# A nanobody against an acidic face of a halobacterial protein

The surface we are looking at belongs to a DUF5709 domain-containing protein from Halobacteria. The nanobody covered a patch of short helices and loops, where two aspartate-rich stretches lay alongside a few hydrophobic residues.

Target sequence: MTEYELHEPEYSGTTAEGWDAPQAEDFDTDDLSEIDDRFLLSSSGFPPDDFTDLKLPVVGPDGNLNENALQAAHGGAHSVEAVDDLDDDTEGNVKDLLEELSREEFDADIGG

Starting nanobody: QVQLVESGGGLVQPGGSLRLSCAASGRNFSFYAMNWVRQPPGKGLEWVSGIRGSGKHTTYADSVEGRFTIIRDNDKKMVYLQMTSLKTEDTAVYYCARTWGIGGPIDYEGQGTQVTVSS

The predicted pose of the binder on its target:
Amino acid sequence: MTEYELHEPEYSGTTAEGWDAPQAEDFDTDDLSEIDDRFLLSSSGFPPDDFTDLKLPVVGPDGNLNENALQAAHGGAHSVEAVDDLDDDTEGNVKDLLEELSREEFDADIGG
Amino acid sequence: QVQLVESGGGLVQPGGSLRLSCAASGRNFSFYAMNWVRQPPGKGLEWVSGIRGSGKHTTYADSVEGRFTIIRDNDKKMVYLQMTSLKTEDTAVYYCARTWGIGGPIDYEGQGTQVTVSS
Repeated sequence: MTEYELHEPEYSGTTAEGWDAPQAEDFDTDDLSEIDDRFLLSSSGFPPDDFTDLKLPVVGPDGNLNENALQAAHGGAHSVEAVDDLDDDTEGNVKDLLEELSREEFDADIGG
Repeated sequence: QVQLVESGGGLVQPGGSLRLSCAASGRNFSFYAMNWVRQPPGKGLEWVSGIRGSGKHTTYADSVEGRFTIIRDNDKKMVYLQMTSLKTEDTAVYYCARTWGIGGPIDYEGQGTQVTVSS
């Protein structure tokens, strides 16, 4: 049974630039605790046991919360809905967080 | 580009011990699970042991549990396999392998190091 932990992201700024989910090699560190705050979910806590435990990146290697990342995490093939073995309550909490960040930081309503 | 280089293999008698080493190059070493896999003579690859990127969680094949210990040193980018109570059936080429989580597919592996357990 996979138990995901949800937390709020940490970021130094915001951006609306195009979004590509970061790969492991996009980060210039060997310390997962330096980058785990860019992801909303982990199957092994924060810091995670390895990179593949981190899900739903919303902050890029530049340290900015990305508006397009919030949209990508909210719906579609690589969103919270596609996270294997995620319970419905946590999925709902993720969507609520994504919608709150979109409203607060980008004055946008991705929920509807 | 990642390179994995194994060492420490050799000839040992049954009941003996060996410590295998794997030196990794490249970035993000701690991001990945690391594994030892082995290929006995005339057989396919057999998974031996894995360790999560954090080093906090290890797993072992039933055939080696209690006899082998996997360790990693993220500062030195090293993985080790401490083998004790060696048996003739442990004879194999041992490979260090990087995976996306324990149980994931291997994306890099080394050249291997030969372990021979024989009287």

Nothing you will see here was measured, as the structures and their effects on binding were all predicted. Numbering runs sequentially along each chain and follows no antibody scheme. A script chose the substitutions, all in the nanobody, and each step was compared with the current lead, the best design up to that point.

## CDR1 and CDR2 against the acidic loops

Let us begin with S30G/K56R. Ser30 in CDR1 hydrogen-bonded to the backbone of target Asp30, while Lys56 in CDR2 only grazed target Asp49. The pair was expected to enhance affinity and became the current lead. Gly30 made little contact, but Arg56 formed a salt bridge with target Asp49 and a hydrogen bond to the backbone of target Pro47. Arginine's reach may have helped, as may glycine's flexibility.

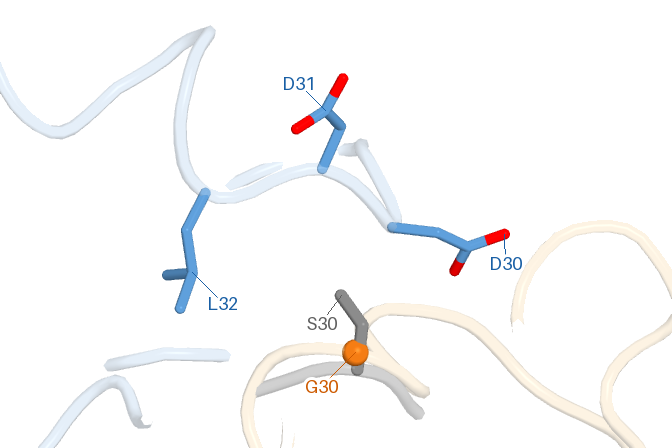
S30G is shown with the old side chain gray, the new residue orange, and target Asp30, Asp31 and Leu32 blue. In every panel, a dashed line is a polar contact in that particular model; a bond that most other predictions lack is treated as absent in the text.

Next came F29R/R52S. The backbone of Phe29 in CDR1 bonded to target Asp30, and Arg52 in CDR2 lay against target Asp49 and formed salt bridges with target Asp50 and Asp53. This step was expected to reduce affinity sharply and was dropped. No reliable pose emerged, so contacts could not tell us why.

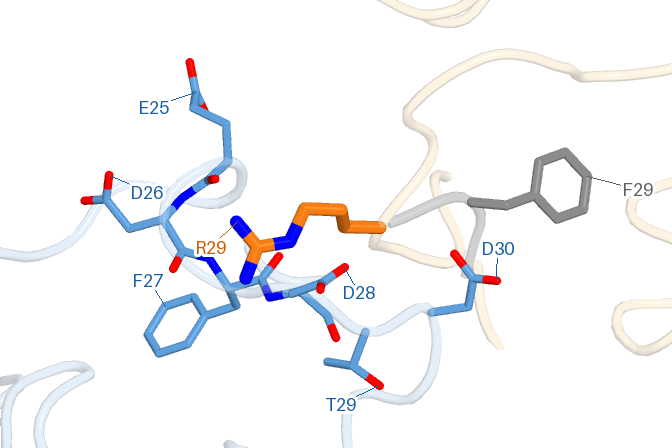
F29R is laid onto the earlier design's pose, beside target residues Glu25 through Asp30.

F31I changed a CDR1 ring that sat among target Ala24, Phe27, Leu32, Ile35 and Phe51. A large reduction in affinity was expected, and the variant could not be placed with confidence. Isoleucine is hydrophobic too, but its short, branched shape probably could not fill this pocket as a flat ring did.

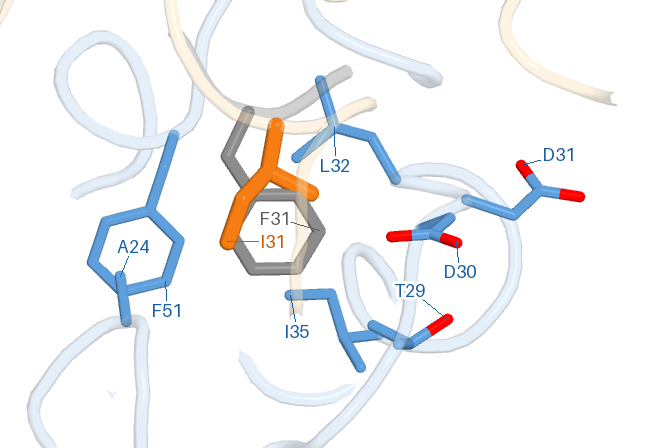
F31I appears among target residues including Ala24, Leu32, Ile35 and Phe51.

R52S/W100A replaced the binder's salt-bridging Arg52 and its Trp100, which rested on target Thr52. Affinity was expected to stay about the same, so the current lead stood. Ser52 still lay against target Asp49, Ala100 made only faint contact, and binder Asn28 gained contact with target Ala24. Apparently neither large side chain was essential, which casts suspicion on F29R in the earlier pair.

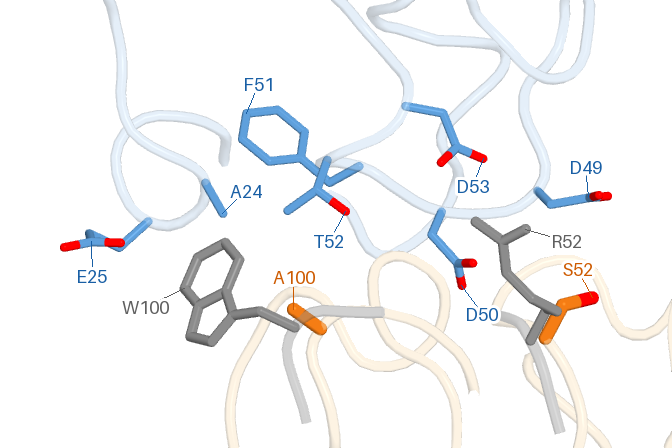
R52S/W100A is shown with target Ala24, Glu25 and Asp49 through Asp53.

Now take A33S/H57T. Ala33 in CDR1 bonded through its backbone to target Asp50, and His57 in CDR2 hydrogen-bonded to target Asp49. Predicted affinity was essentially unchanged, and the pair was not kept. Ser33 and Thr57 bonded to the same respective aspartates, plausibly an even exchange.

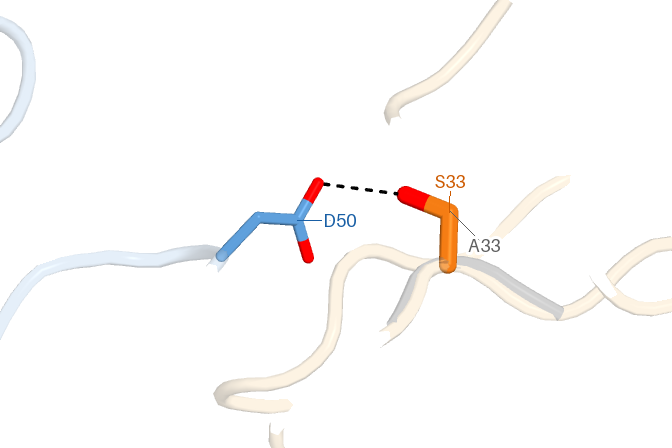
A33S is shown beside target Asp50.

In N28G/R56K, the outgoing Asn28 of CDR1 had hydrogen-bonded to the target backbone at Phe27 and Thr29, while Arg56 had held target Pro47 and Asp49. Together the substitutions were expected to reduce affinity greatly, and no dependable pose was found. Since the starting design had bound with Lys56 in the model, I suspect the loss of asparagine's amide, though this step did not isolate it.

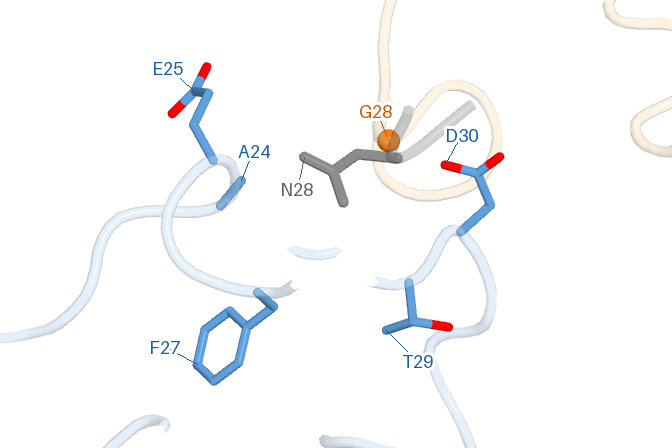
N28G is shown with target Ala24, Glu25, Phe27, Thr29 and Asp30.

N28V/R56L put hydrophobic residues at those same two hydrogen-bonding positions. It was expected to reduce affinity, though less severely. Val28 leaned on target Ala24 and Glu25 without the old hydrogen bonds, Leu56 found no lasting partner, and binder Arg27 lost its salt bridge to target Asp28. Nonpolar packing seemed a poor replacement for these polar contacts.

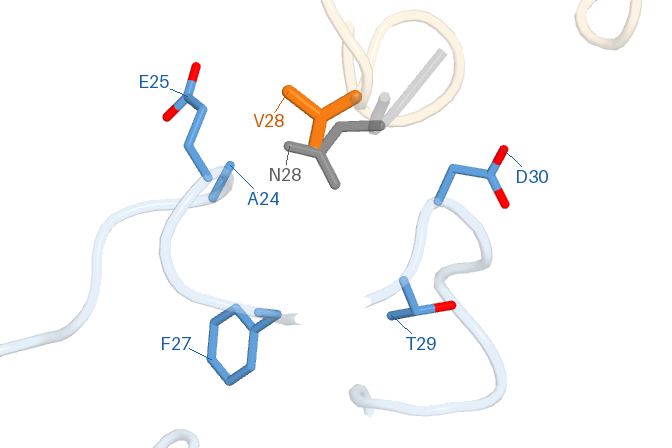
N28V appears near target Ala24, Glu25, Phe27 and Thr29.

## Around target Asp49, Asp50 and Phe51

A33L/R52N altered two binder residues that met target Asp50, Ala33 through its backbone and Arg52 through its charge. The expected effect was a steep reduction in affinity. Leu33 kept the backbone bond and Asn52 bonded to target Asp49, but the pose shifted, and Gly53 and Ser54 of CDR2 lost backbone bonds to target Asp50 and Asp49, respectively. Leucine's bulk may have displaced the loop, although Asn52 could have contributed.

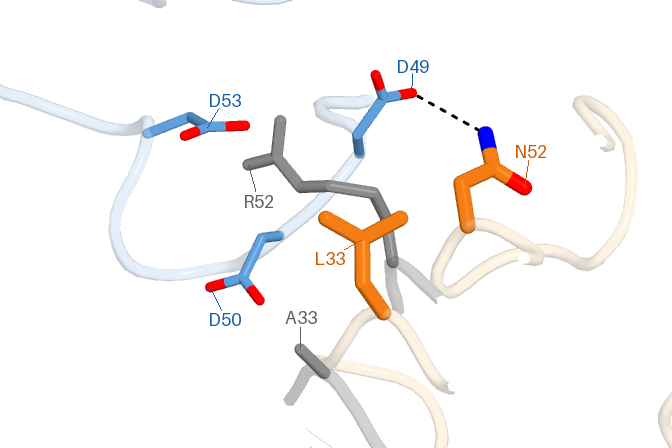
A33L/R52N is shown with target Asp49, Asp50 and Asp53.

Then came G53H/W100Q. Gly53 in CDR2 used its backbone to bond with target Asp49 and Asp50, and binder Trp100 touched target Thr52. This pair was expected to reduce affinity substantially, and it gave no trustworthy pose. Position 100 had already accepted alanine, so a lack of room for histidine in the closely fitted loop seemed the likelier cause.

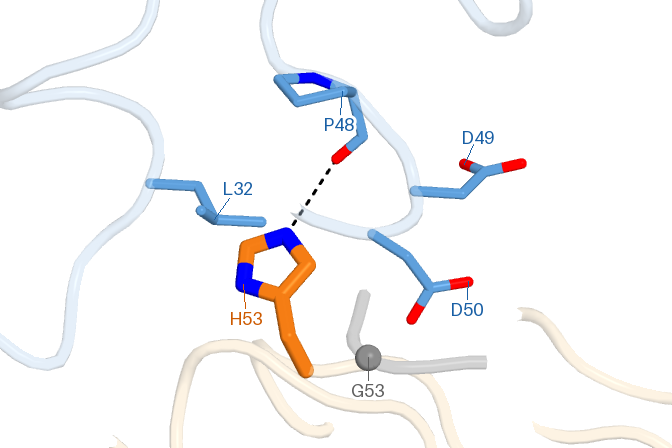
G53H is shown near target Leu32, Pro48, Asp49 and Asp50.

G30Y/F31Y took us back to CDR1, where Gly30 skimmed target Asp30, Leu32 and Asp49, and Phe31 filled the hydrophobic pocket. Predicted affinity fell a long way, with no convincing placement of the binder. A buried hydroxyl at 31 or crowding at 30 could each account for that.

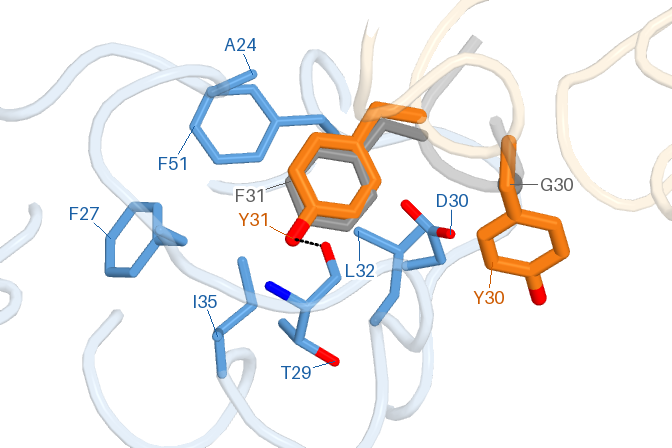
G30Y/F31Y appears with target residues including Phe27, Leu32, Ile35 and Phe51.

R52A, on its own, removed the CDR2 side chain that paired with target Asp50 and Asp53. It was expected to leave affinity much as it was, and the current lead stayed. Ala52 retained only the packing against target Asp49. Notice how little those salt bridges seemed to be worth, perhaps because water solvates exposed charges about as well as a partner does.

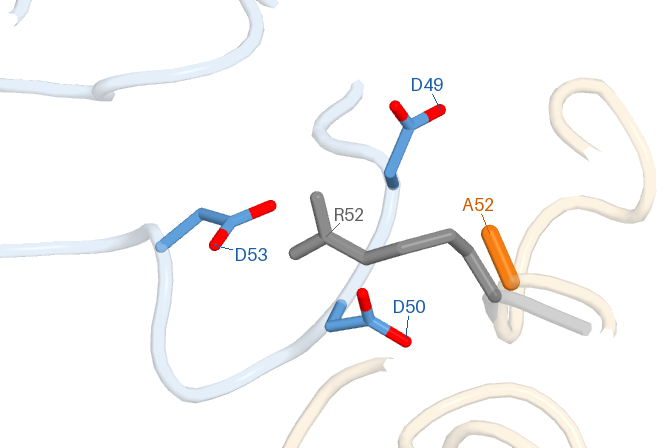
R52A is shown beside target Asp49, Asp50 and Asp53.

F31W enlarged the binder ring that lay against target Leu32, Ile35 and Phe51. This substitution was expected to reduce affinity heavily, and its pose was unresolved. Being aromatic was evidently not enough, and the indole was probably too large for the pocket.

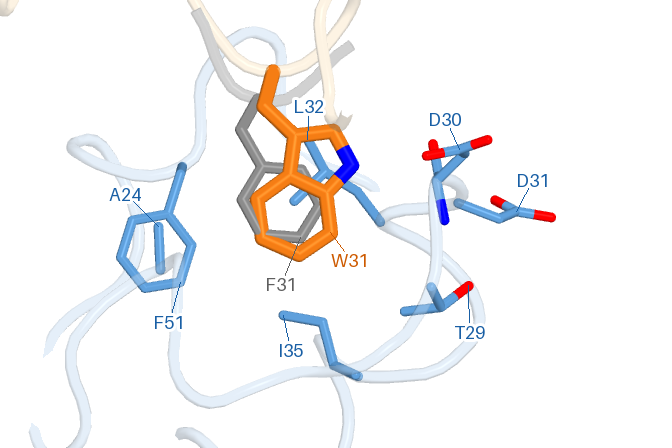
F31W is shown among target Ala24, Leu32, Ile35 and Phe51.

F31E/A33Y exchanged the same pocket residue along with binder Ala33, whose backbone bonded to target Asp50. A major reduction in affinity was expected, and no credible complex emerged. A carboxylate would suit neither a nonpolar pocket nor its acidic rim, and Tyr33 may have added crowding.

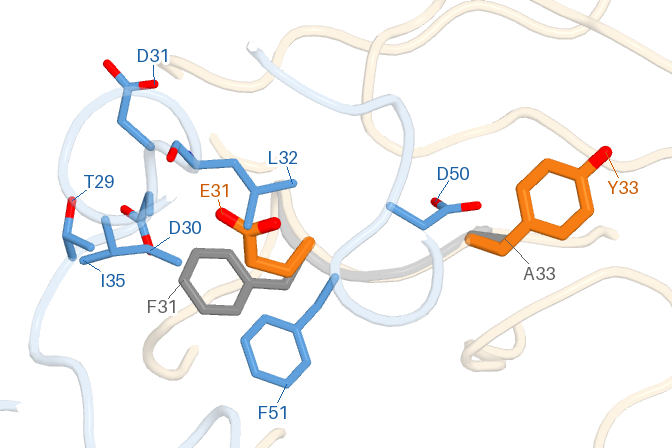
F31E/A33Y is laid onto the earlier design's pose, near target Leu32, Ile35, Asp50 and Phe51.

What about the opposite charge? F31K/Y32L replaced the pocket ring and its CDR1 neighbour Tyr32, which lightly brushed target Ala24 and Asp50. It too was expected to reduce affinity greatly, leaving the pose uncertain. Even on an acidic target, burying lysine was probably costly, though the effect of Leu32 could not be separated.

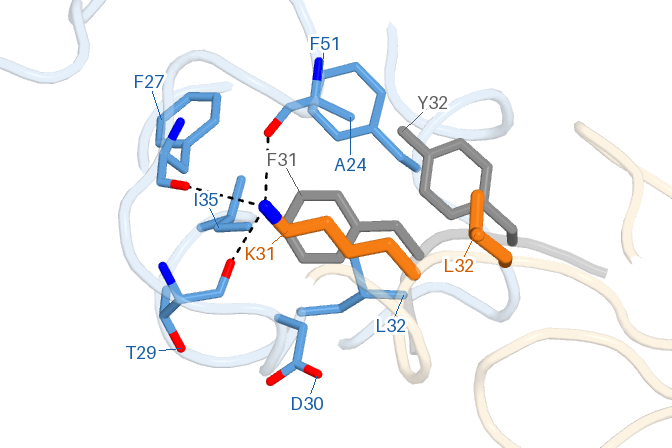
F31K/Y32L appears with target Ala24, Phe27, Leu32, Ile35 and Phe51.

A33S/R52Y revisited binder Ala33, with its backbone bond to target Asp50, and binder Arg52, with its salt bridges. The combination was expected to enhance affinity and became the current lead. Ser33 hydrogen-bonded to target Asp50, and Tyr52 rested against target Asp49. Elsewhere, binder Asn28, Phe31 and Trp100 gained packing with target Ala24, Asp31 and Phe51, respectively, suggesting a snugger fit overall. A33S had been neutral alongside H57T, so the tyrosine or the pairing may have been responsible.

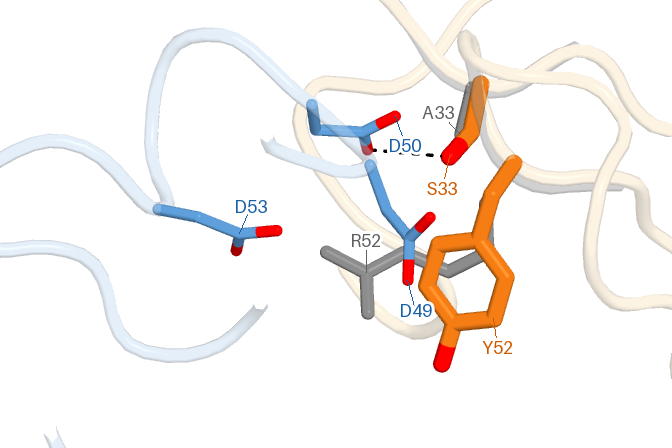
A33S/R52Y is shown with target Asp49, Asp50 and Asp53.

## The rim of the interface

G104A added a methyl group at binder Gly104, which lay beyond Trp100 and had no persistent contact with the target. The substitution was expected to enhance affinity, and it joined the current lead. Ala104 made no lasting contact either, so the contacts did not explain the gain. A stiffer backbone is one possibility.

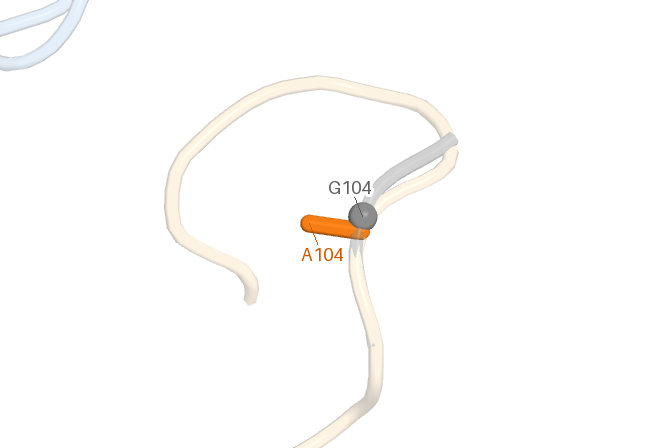
G104A is shown with no target residue near enough to draw.

Y32F removed the hydroxyl from Tyr32 in CDR1, which by now only grazed target Asp50. This was expected to reduce affinity sharply and was not kept. Phe32 grazed the same aspartate, leaving the result unexplained by contacts. The hydroxyl might have supported the binder's own loop structure.

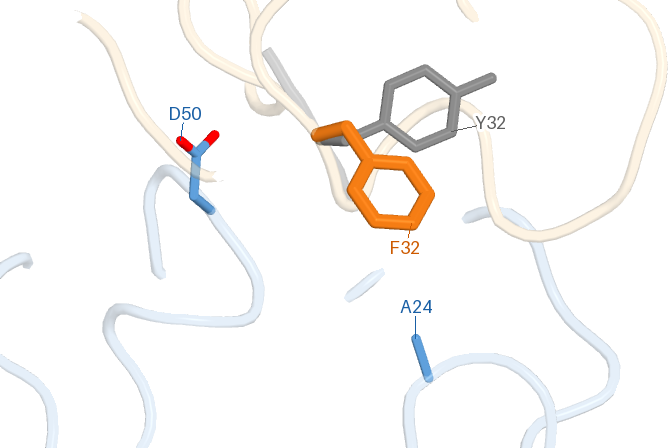
Y32F appears beside target Ala24 and Asp50.

G26K placed a positive charge at the start of CDR1, where Gly26 had just reached target Asp30. Affinity was expected to drop steeply. Lys26 found no stable partner, and framework Lys77 lost its salt bridge to target Asp30. The new lysine may have repelled Lys77 or distorted a turn that needed glycine.

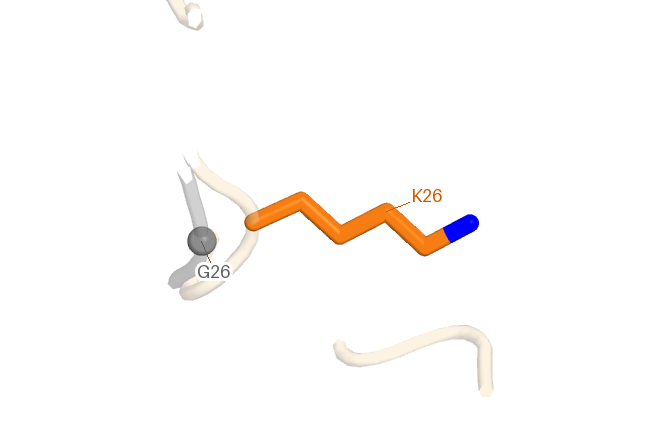
G26K is shown with no target residue within drawing distance.

R56K/G101A changed binder Arg56, which held target Pro47 and Asp49, and binder Gly101, whose backbone bonded to target Asp50. The pair was expected to reduce affinity greatly, so the current lead remained. Lys56 kept the bond to Pro47 but not the salt bridge, Ala101 lost the backbone bond, and binder His57 let go of target Asp49. Either substitution could have loosened the hold on this acidic loop.

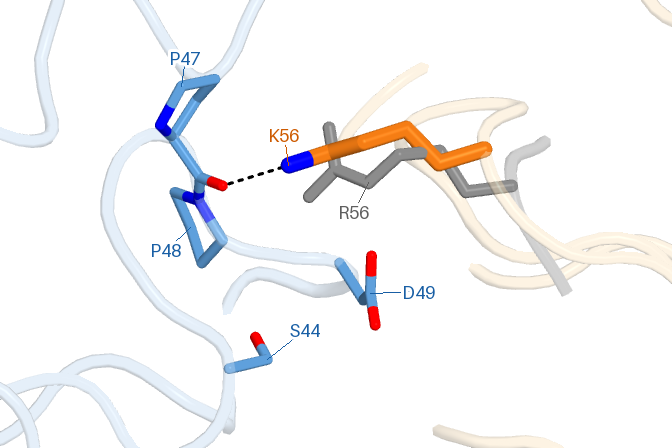
R56K is shown with target Ser44, Pro47, Pro48 and Asp49.

## The interface as a whole

The best design carried S30G/A33S/R52Y/K56R/G104A. Together these substitutions were expected to enhance affinity greatly over the start, and the interface was predicted with confidence.

Final nanobody: QVQLVESGGGLVQPGGSLRLSCAASGRNFGFYSMNWVRQPPGKGLEWVSGIYGSGRHTTYADSVEGRFTIIRDNDKKMVYLQMTSLKTEDTAVYYCARTWGIGAPIDYEGQGTQVTVSS

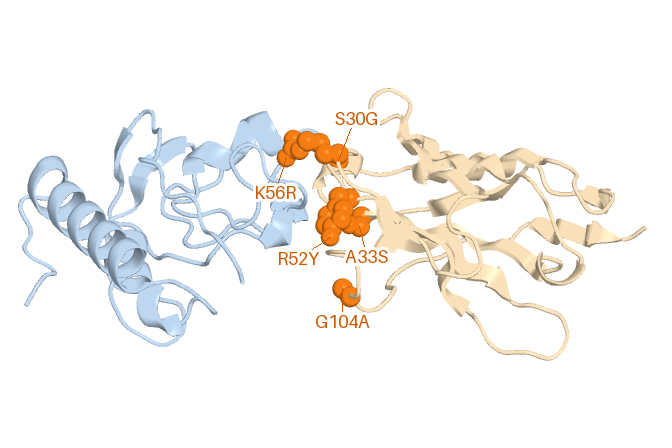
The final complex is shown with the target pale blue, the binder pale orange, and side chains that differ from the start as orange spheres.

So what did this target want from a binder? The predictions favored phenylalanine at binder position 31, in the pocket lined by target Ala24, Phe27, Leu32, Ile35 and Phe51. Every variant that replaced it fared much worse. Around that anchor they favored well-placed polar groups, with Asn28 on the target backbone, Arg27 and Lys77 at target Asp28 and Asp30, and Arg56 at target Asp49.

They also favored small residues at binder positions 30, 33, 53 and 101, although that evidence, like that for 28 and 56, came from paired substitutions. Position 52 needed no charge and did best as tyrosine alongside Ser33. At the rim, the preference was for binder Gly26, Tyr32 and Ala104, despite their scant contact. The things to avoid, on these predictions, were reshaping the anchor, crowding the close backbone contacts, and adding positive charge simply because the target was acidic.